Target, an autoinducer 2-degrading protein from Hyphomicrobiales (possibly one domain of it): MFVQFVTINVKPGFADQFEKAFRINFEGTRKEPGNLRFDVLRSQDEPNRYTIYEVFRDEDAFQAHKQSEHYAECVRLIDPIIVLPRPKQYFDAVMIDLAGTEN

Starting binder, a nanobody numbered sequentially along its chain: EVQLVESGGGLVQTGGSLRLSCTASGSISSFFMIGWYRQVPGTQYELVAGIFGDGLIVYEDSVKGRFTISRDNAKNTLYLQMNSLKPEDTGMYYCAGIAEGATSLSWGQGTQVTVSS

The target site comprises helix residues Gln17, Lys20, Ala21, Ile24, Glu69, Glu73, Arg76 and Leu77, and loop residues Gly13, Phe14, Pro80 and Ile81. All structures and outcomes here are computed, with no experiment behind them. Each candidate makes substitutions in the current lead, initially the starting binder, and is compared with it.

## Candidate 1

Problem: CDR3 leucine 105 grazes target Glu73 and Leu77. In what direction, if any, would changing it to glutamate move predicted binding?

Solution: Downward. No reliable pose emerges; an acid may be unwelcome beside Glu73 and the nonpolar Leu77.

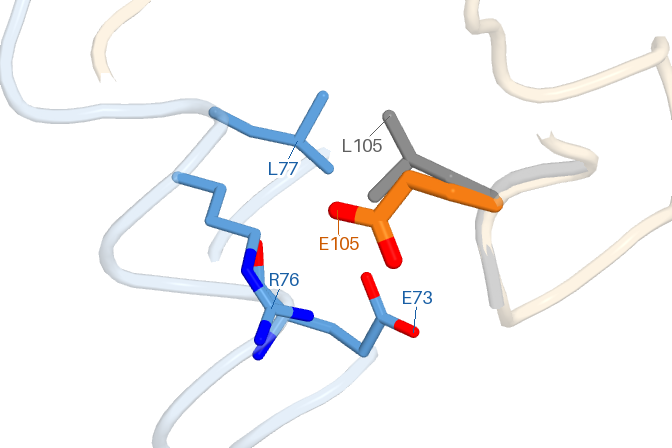
Leucine 105 to glutamate, overlaid on the earlier pose near Glu73, Arg76 and Leu77, with the old side chain gray, the new orange and target residues blue. Here and below, any dashes link polar atoms that lie close in one sampled model; the text counts only contacts that most of the models share.

## Candidate 2

Problem: CDR1 phenylalanine 32 rests against target Gln17 and Lys20, while CDR3 threonine 103 skims Ile24 and Glu73. Does changing them to serine and arginine, respectively, lose or gain predicted affinity?

Solution: It loses heavily, and placement becomes uncertain. Removing the ring may cost packing, though either substitution could be responsible.

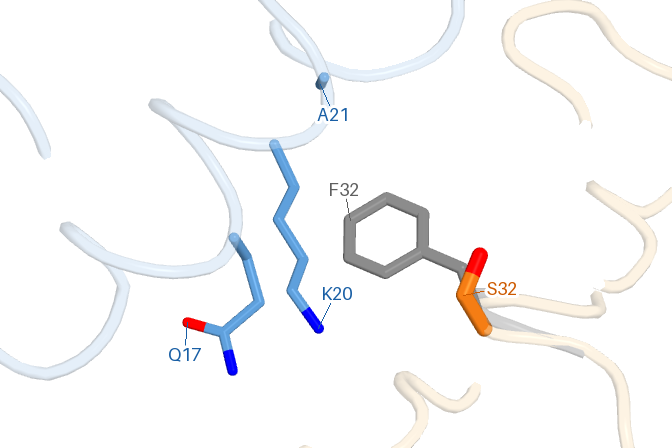
Phenylalanine 32 to serine, overlaid near target Gln17, Lys20 and Ala21.

## Candidate 3

Problem: If you tried leucine 105 to arginine, at the edge of target Glu73 and Leu77, what prediction would you anticipate?

Solution: A steep decline, without a dependable pose. Both charges fare poorly here, suggesting that the position prefers nonpolar packing.

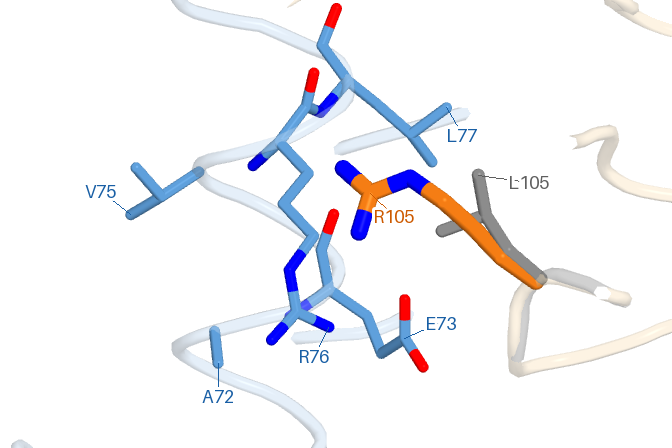
Leucine 105 to arginine, overlaid near target Glu73, Arg76 and Leu77.

## Candidate 4

Problem: In CDR3, isoleucine 98 contacts target Leu77 and serine 104 contacts Glu73. Does isoleucine 98 to valine with serine 104 to arginine weaken or strengthen modelled binding?

Solution: It weakens it greatly, leaving the pose unresolved. The shorter valine may reach Leu77 less well, but its effect is not isolated.

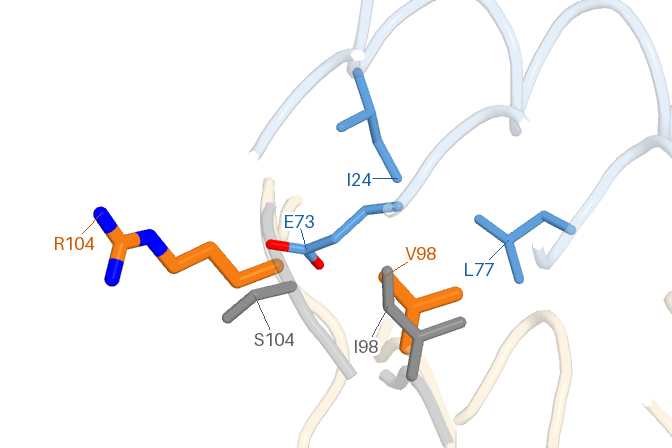
Isoleucine 98 to valine and serine 104 to arginine, near target Ile24, Glu73 and Leu77.

## Candidate 5

Problem: Phenylalanine 32 meets target Gln17 and Lys20, and isoleucine 98 meets Leu77. Would changing them to isoleucine and leucine, respectively, be a predicted gain or loss?

Solution: A loss, with uncertain docking. Both remain hydrophobic, so shape probably matters at one or both positions.

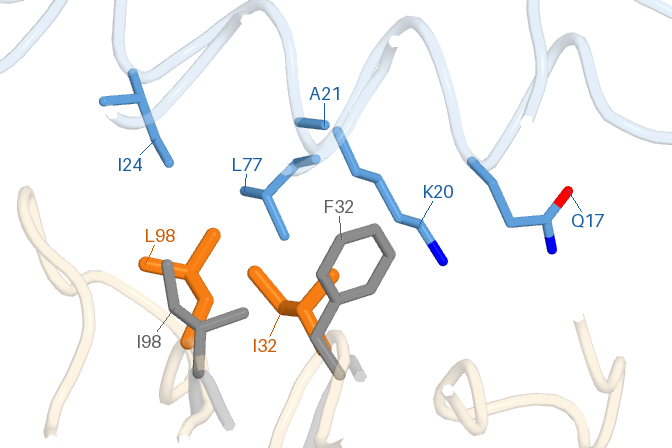
Phenylalanine 32 to isoleucine and isoleucine 98 to leucine, near target Gln17, Lys20 and Leu77.

## Candidate 6

Problem: CDR3 alanine 102 brushes target Ile24, and leucine 105 brushes Glu73 and Leu77. Which way would changing both to valine move predicted binding?

Solution: Sharply downward, with no settled pose. Branching near the backbone might strain the loop, or position 105 might lose reach.

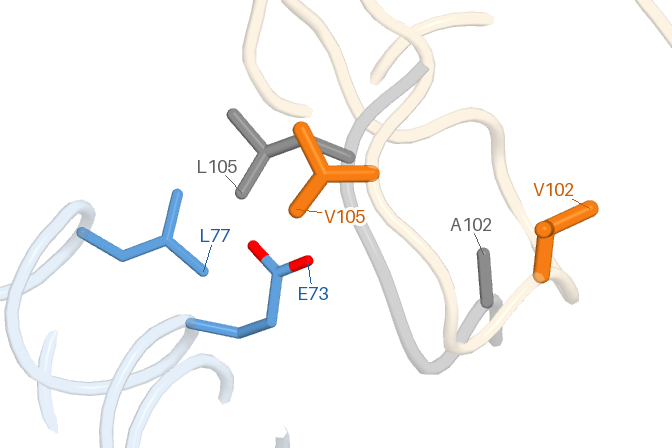
Leucine 105 and alanine 102 to valine, overlaid near target Glu73 and Leu77.

## Candidate 7

Problem: Phenylalanine 32, against target Gln17 and Lys20, becomes asparagine; serine 104, against Glu73, becomes arginine. Does predicted affinity fall or rise?

Solution: It falls far, and no trustworthy complex forms. A small amide may replace the ring poorly, although arginine's share is unknown.

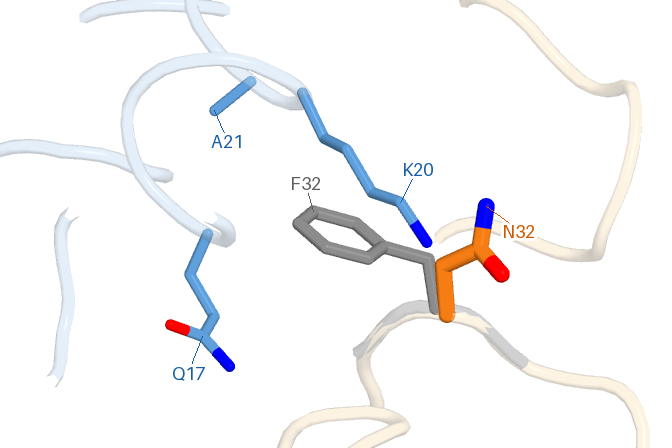
Phenylalanine 32 to asparagine, overlaid near target Gln17, Lys20 and Ala21.

## Candidate 8

Problem: Phenylalanine 32 touches target Gln17 and Lys20, isoleucine 98 touches Leu77, and leucine 105 grazes Glu73 and Leu77. What would you anticipate from serine, leucine and histidine, respectively?

Solution: A large predicted decline, with doubtful placement. Disturbing hydrophobic contacts on both helices may be too much.

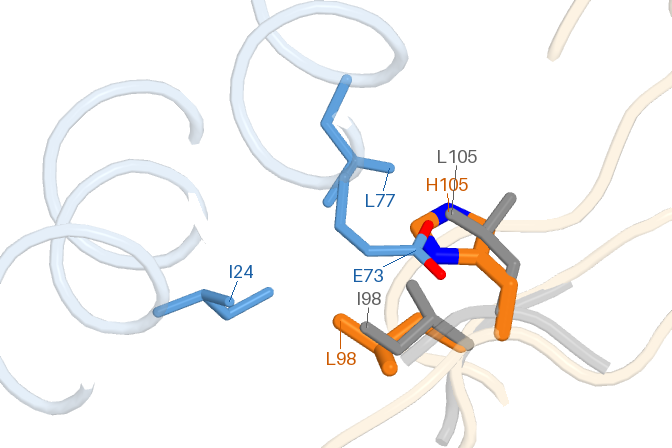
Leucine 105 to histidine and isoleucine 98 to leucine, overlaid near target Ile24, Glu73 and Leu77.

## Candidate 9

Problem: CDR2 valine 58 contacts target Pro80, CDR3 glutamate 100 forms a salt bridge with Lys20, and threonine 103 skims Ile24 and Glu73. Do leucine, proline and methionine, respectively, weaken or strengthen modelled binding?

Solution: They weaken it severely, leaving no credible pose. Proline cannot keep the salt bridge and restricts the backbone, making it a plausible but unproven cause.

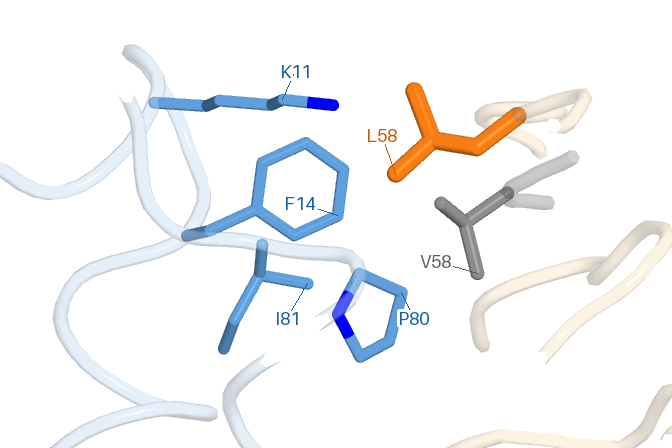
Valine 58 to leucine, near target Phe14, Pro80 and Ile81.

## Candidate 10

Problem: Leucine 105 lies only loosely against target Glu73 and Leu77. Would leucine 105 to phenylalanine be a predicted gain or loss?

Solution: A gain, and this becomes the current lead. Phe105 nestles against target Glu73, Arg76 and Leu77, with a backbone hydrogen bond to Glu73. Binder Phe32 now reaches Leu77, while Ser104 loosens from Glu73. The broad ring probably covers helix surface that leucine leaves open.

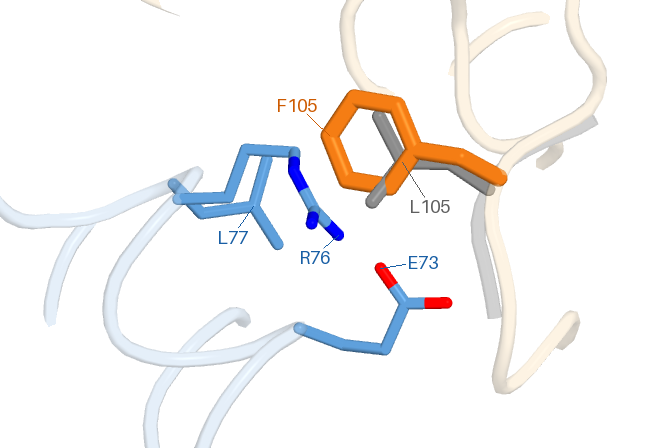
Leucine 105 to phenylalanine, near target Glu73, Arg76 and Leu77.

## Candidate 11

Problem: CDR2 isoleucine 57 grazes target Phe14, alanine 102 grazes Ile24, and phenylalanine 105 covers Glu73, Arg76 and Leu77. In what direction would leucine, serine and lysine, respectively, move predicted binding?

Solution: Steeply downward, with the pose in doubt. Lysine at 105 is the likeliest cause, given how charges fare there alone.

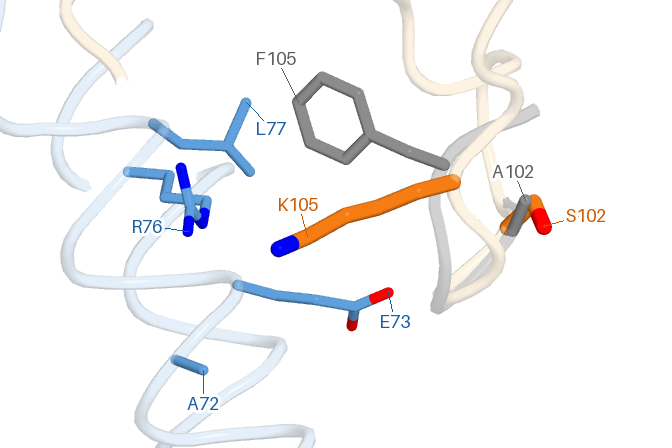
Phenylalanine 105 to lysine and alanine 102 to serine, near target Glu73, Arg76 and Leu77.

## Candidate 12

Problem: CDR2 leucine 56 leans on target Phe14, and threonine 103 skims Ile24 and Glu73. Does leucine 56 to phenylalanine with threonine 103 to isoleucine lose or gain predicted affinity?

Solution: It loses substantially, without a reliable pose. Either bulkier side chain might crowd the interface.

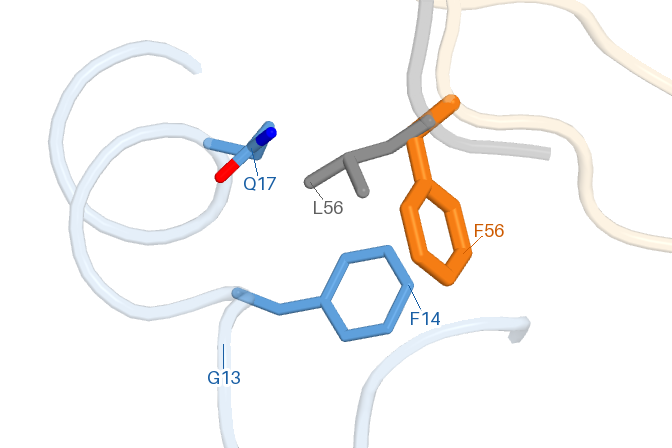
Leucine 56 to phenylalanine, near target Gly13, Phe14 and Gln17.

## Candidate 13

Problem: Phenylalanine 32 now spans target Gln17, Lys20, Ala21 and Leu77, while valine 58 meets Phe14 and Pro80. What would you anticipate from leucine and tyrosine, respectively?

Solution: A major predicted decline, with docking unresolved. Leucine may underfill its space, or tyrosine may overfill its own.

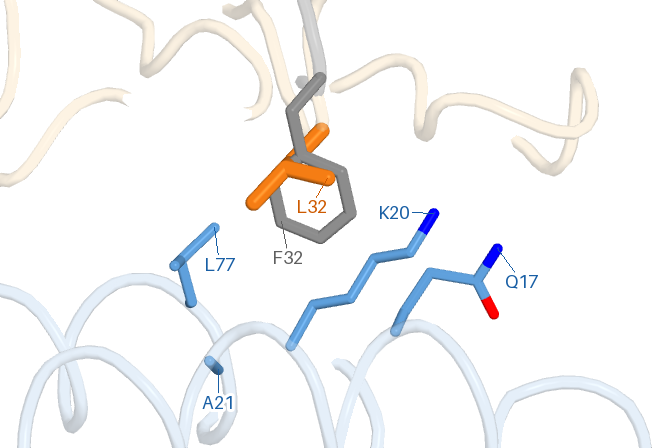
Phenylalanine 32 to leucine, near target Gln17, Lys20, Ala21 and Leu77.

## Candidate 14

Problem: CDR1 methionine 33 contacts target Leu77, and serine 104 just brushes Glu73. Does methionine 33 to phenylalanine with serine 104 to arginine weaken or strengthen modelled binding?

Solution: It strengthens it greatly, giving a new current lead. Phe33 keeps the Leu77 contact, and Arg104 lies against target Glu69, forming a salt bridge. Either could drive the gain. Arginine's poor showing in candidates 4 and 7 may reflect the accompanying substitutions or the absence of Phe105.

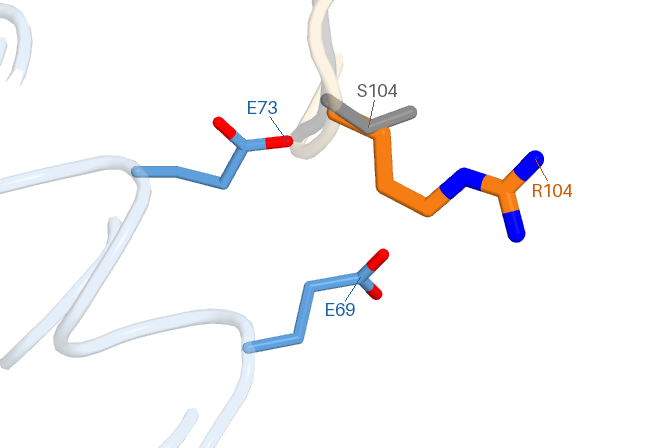
Serine 104 to arginine, near target Glu69 and Glu73.

## Candidate 15

Problem: CDR2 aspartate 54 hydrogen-bonds to target Gln17, and phenylalanine 105 covers Glu73, Arg76 and Leu77. Would serine and asparagine, respectively, be a predicted gain or loss?

Solution: A heavy loss, with no firm placement. Serine may fall short of Gln17, and asparagine lacks the ring's surface.

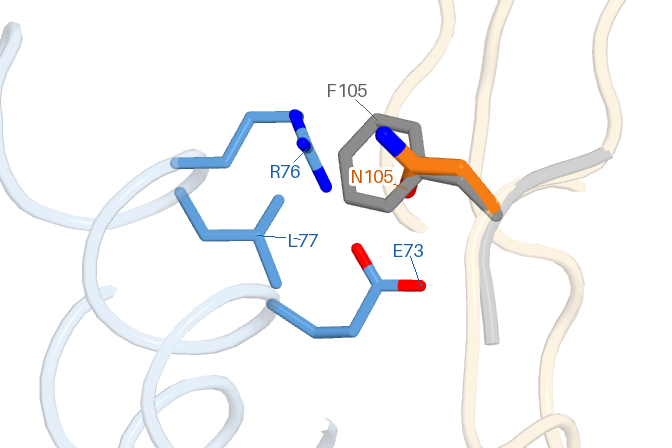
Phenylalanine 105 to asparagine, overlaid near target Glu73, Arg76 and Leu77.

## Candidate 16

Problem: Phenylalanine 32 spans target Gln17, Lys20, Ala21 and Leu77; CDR2 phenylalanine 52 meets Phe14, Gln17 and Ile81; isoleucine 98 meets Leu77. Which way would histidine, alanine and arginine, respectively, move predicted binding?

Solution: Far downward, with no convincing pose. Together they probably strip hydrophobic packing and put a charge against Leu77.

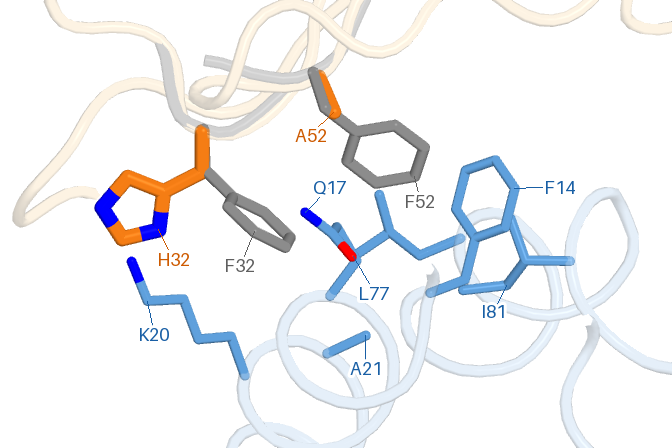
Phenylalanine 32 to histidine and phenylalanine 52 to alanine, near target Phe14, Gln17, Leu77 and Ile81.

## Candidate 17

Problem: CDR1 serine 30 and isoleucine 57 have no lasting target contact, while leucine 56 leans on target Phe14. With serine 30 to asparagine and the other two to lysine, does predicted affinity fall or rise?

Solution: It rises, and all three are kept. Lys56 still meets Phe14, perhaps through its hydrocarbon stem, while Asn30 and Lys57 make no persistent contact. The contacts do not explain the gain.

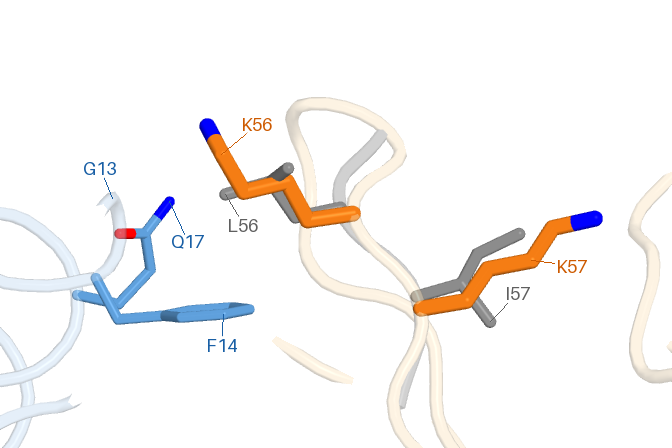
Leucine 56 and isoleucine 57 to lysine, near target Gly13, Phe14 and Gln17.

## What the target wants

Candidate 17 is the best overall, with a confidently modelled interface and predicted binding far better than at the start. It carries Asn30, Phe33, Lys56, Lys57, Arg104 and Phe105.

Final binder: EVQLVESGGGLVQTGGSLRLSCTASGSISNFFFIGWYRQVPGTQYELVAGIFGDGKKVYEDSVKGRFTISRDNAKNTLYLQMNSLKPEDTGMYYCAGIAEGATRFSWGQGTQVTVSS

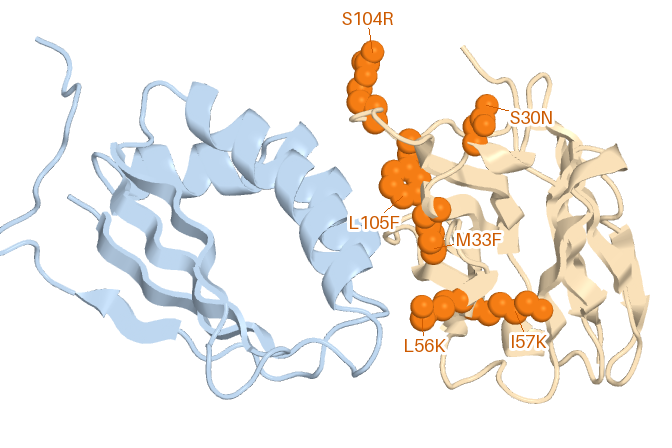
The final complex, target pale blue and binder pale orange, with substituted side chains as orange spheres.

The predictions favor hydrophobic cover over target Leu77, supplied by binder Phe32, Phe33, Ile98 and Phe105; only the ring at 105 has an isolated benefit. Binder Phe52 and Val58 meet the target patch of Phe14, Pro80 and Ile81, helped by framework Leu47, while framework Tyr37 and Trp107 flank target Arg76.

Around this core, the favored design pairs binder Asp54 with target Gln17, Glu100 with Lys20, and Arg104 with Glu69, and it tolerates lysine at 56 and 57. The predictions argue against charge at binder position 105 and, less directly because those substitutions come in combinations, against replacing Phe32 or Ile98 or enlarging Val58.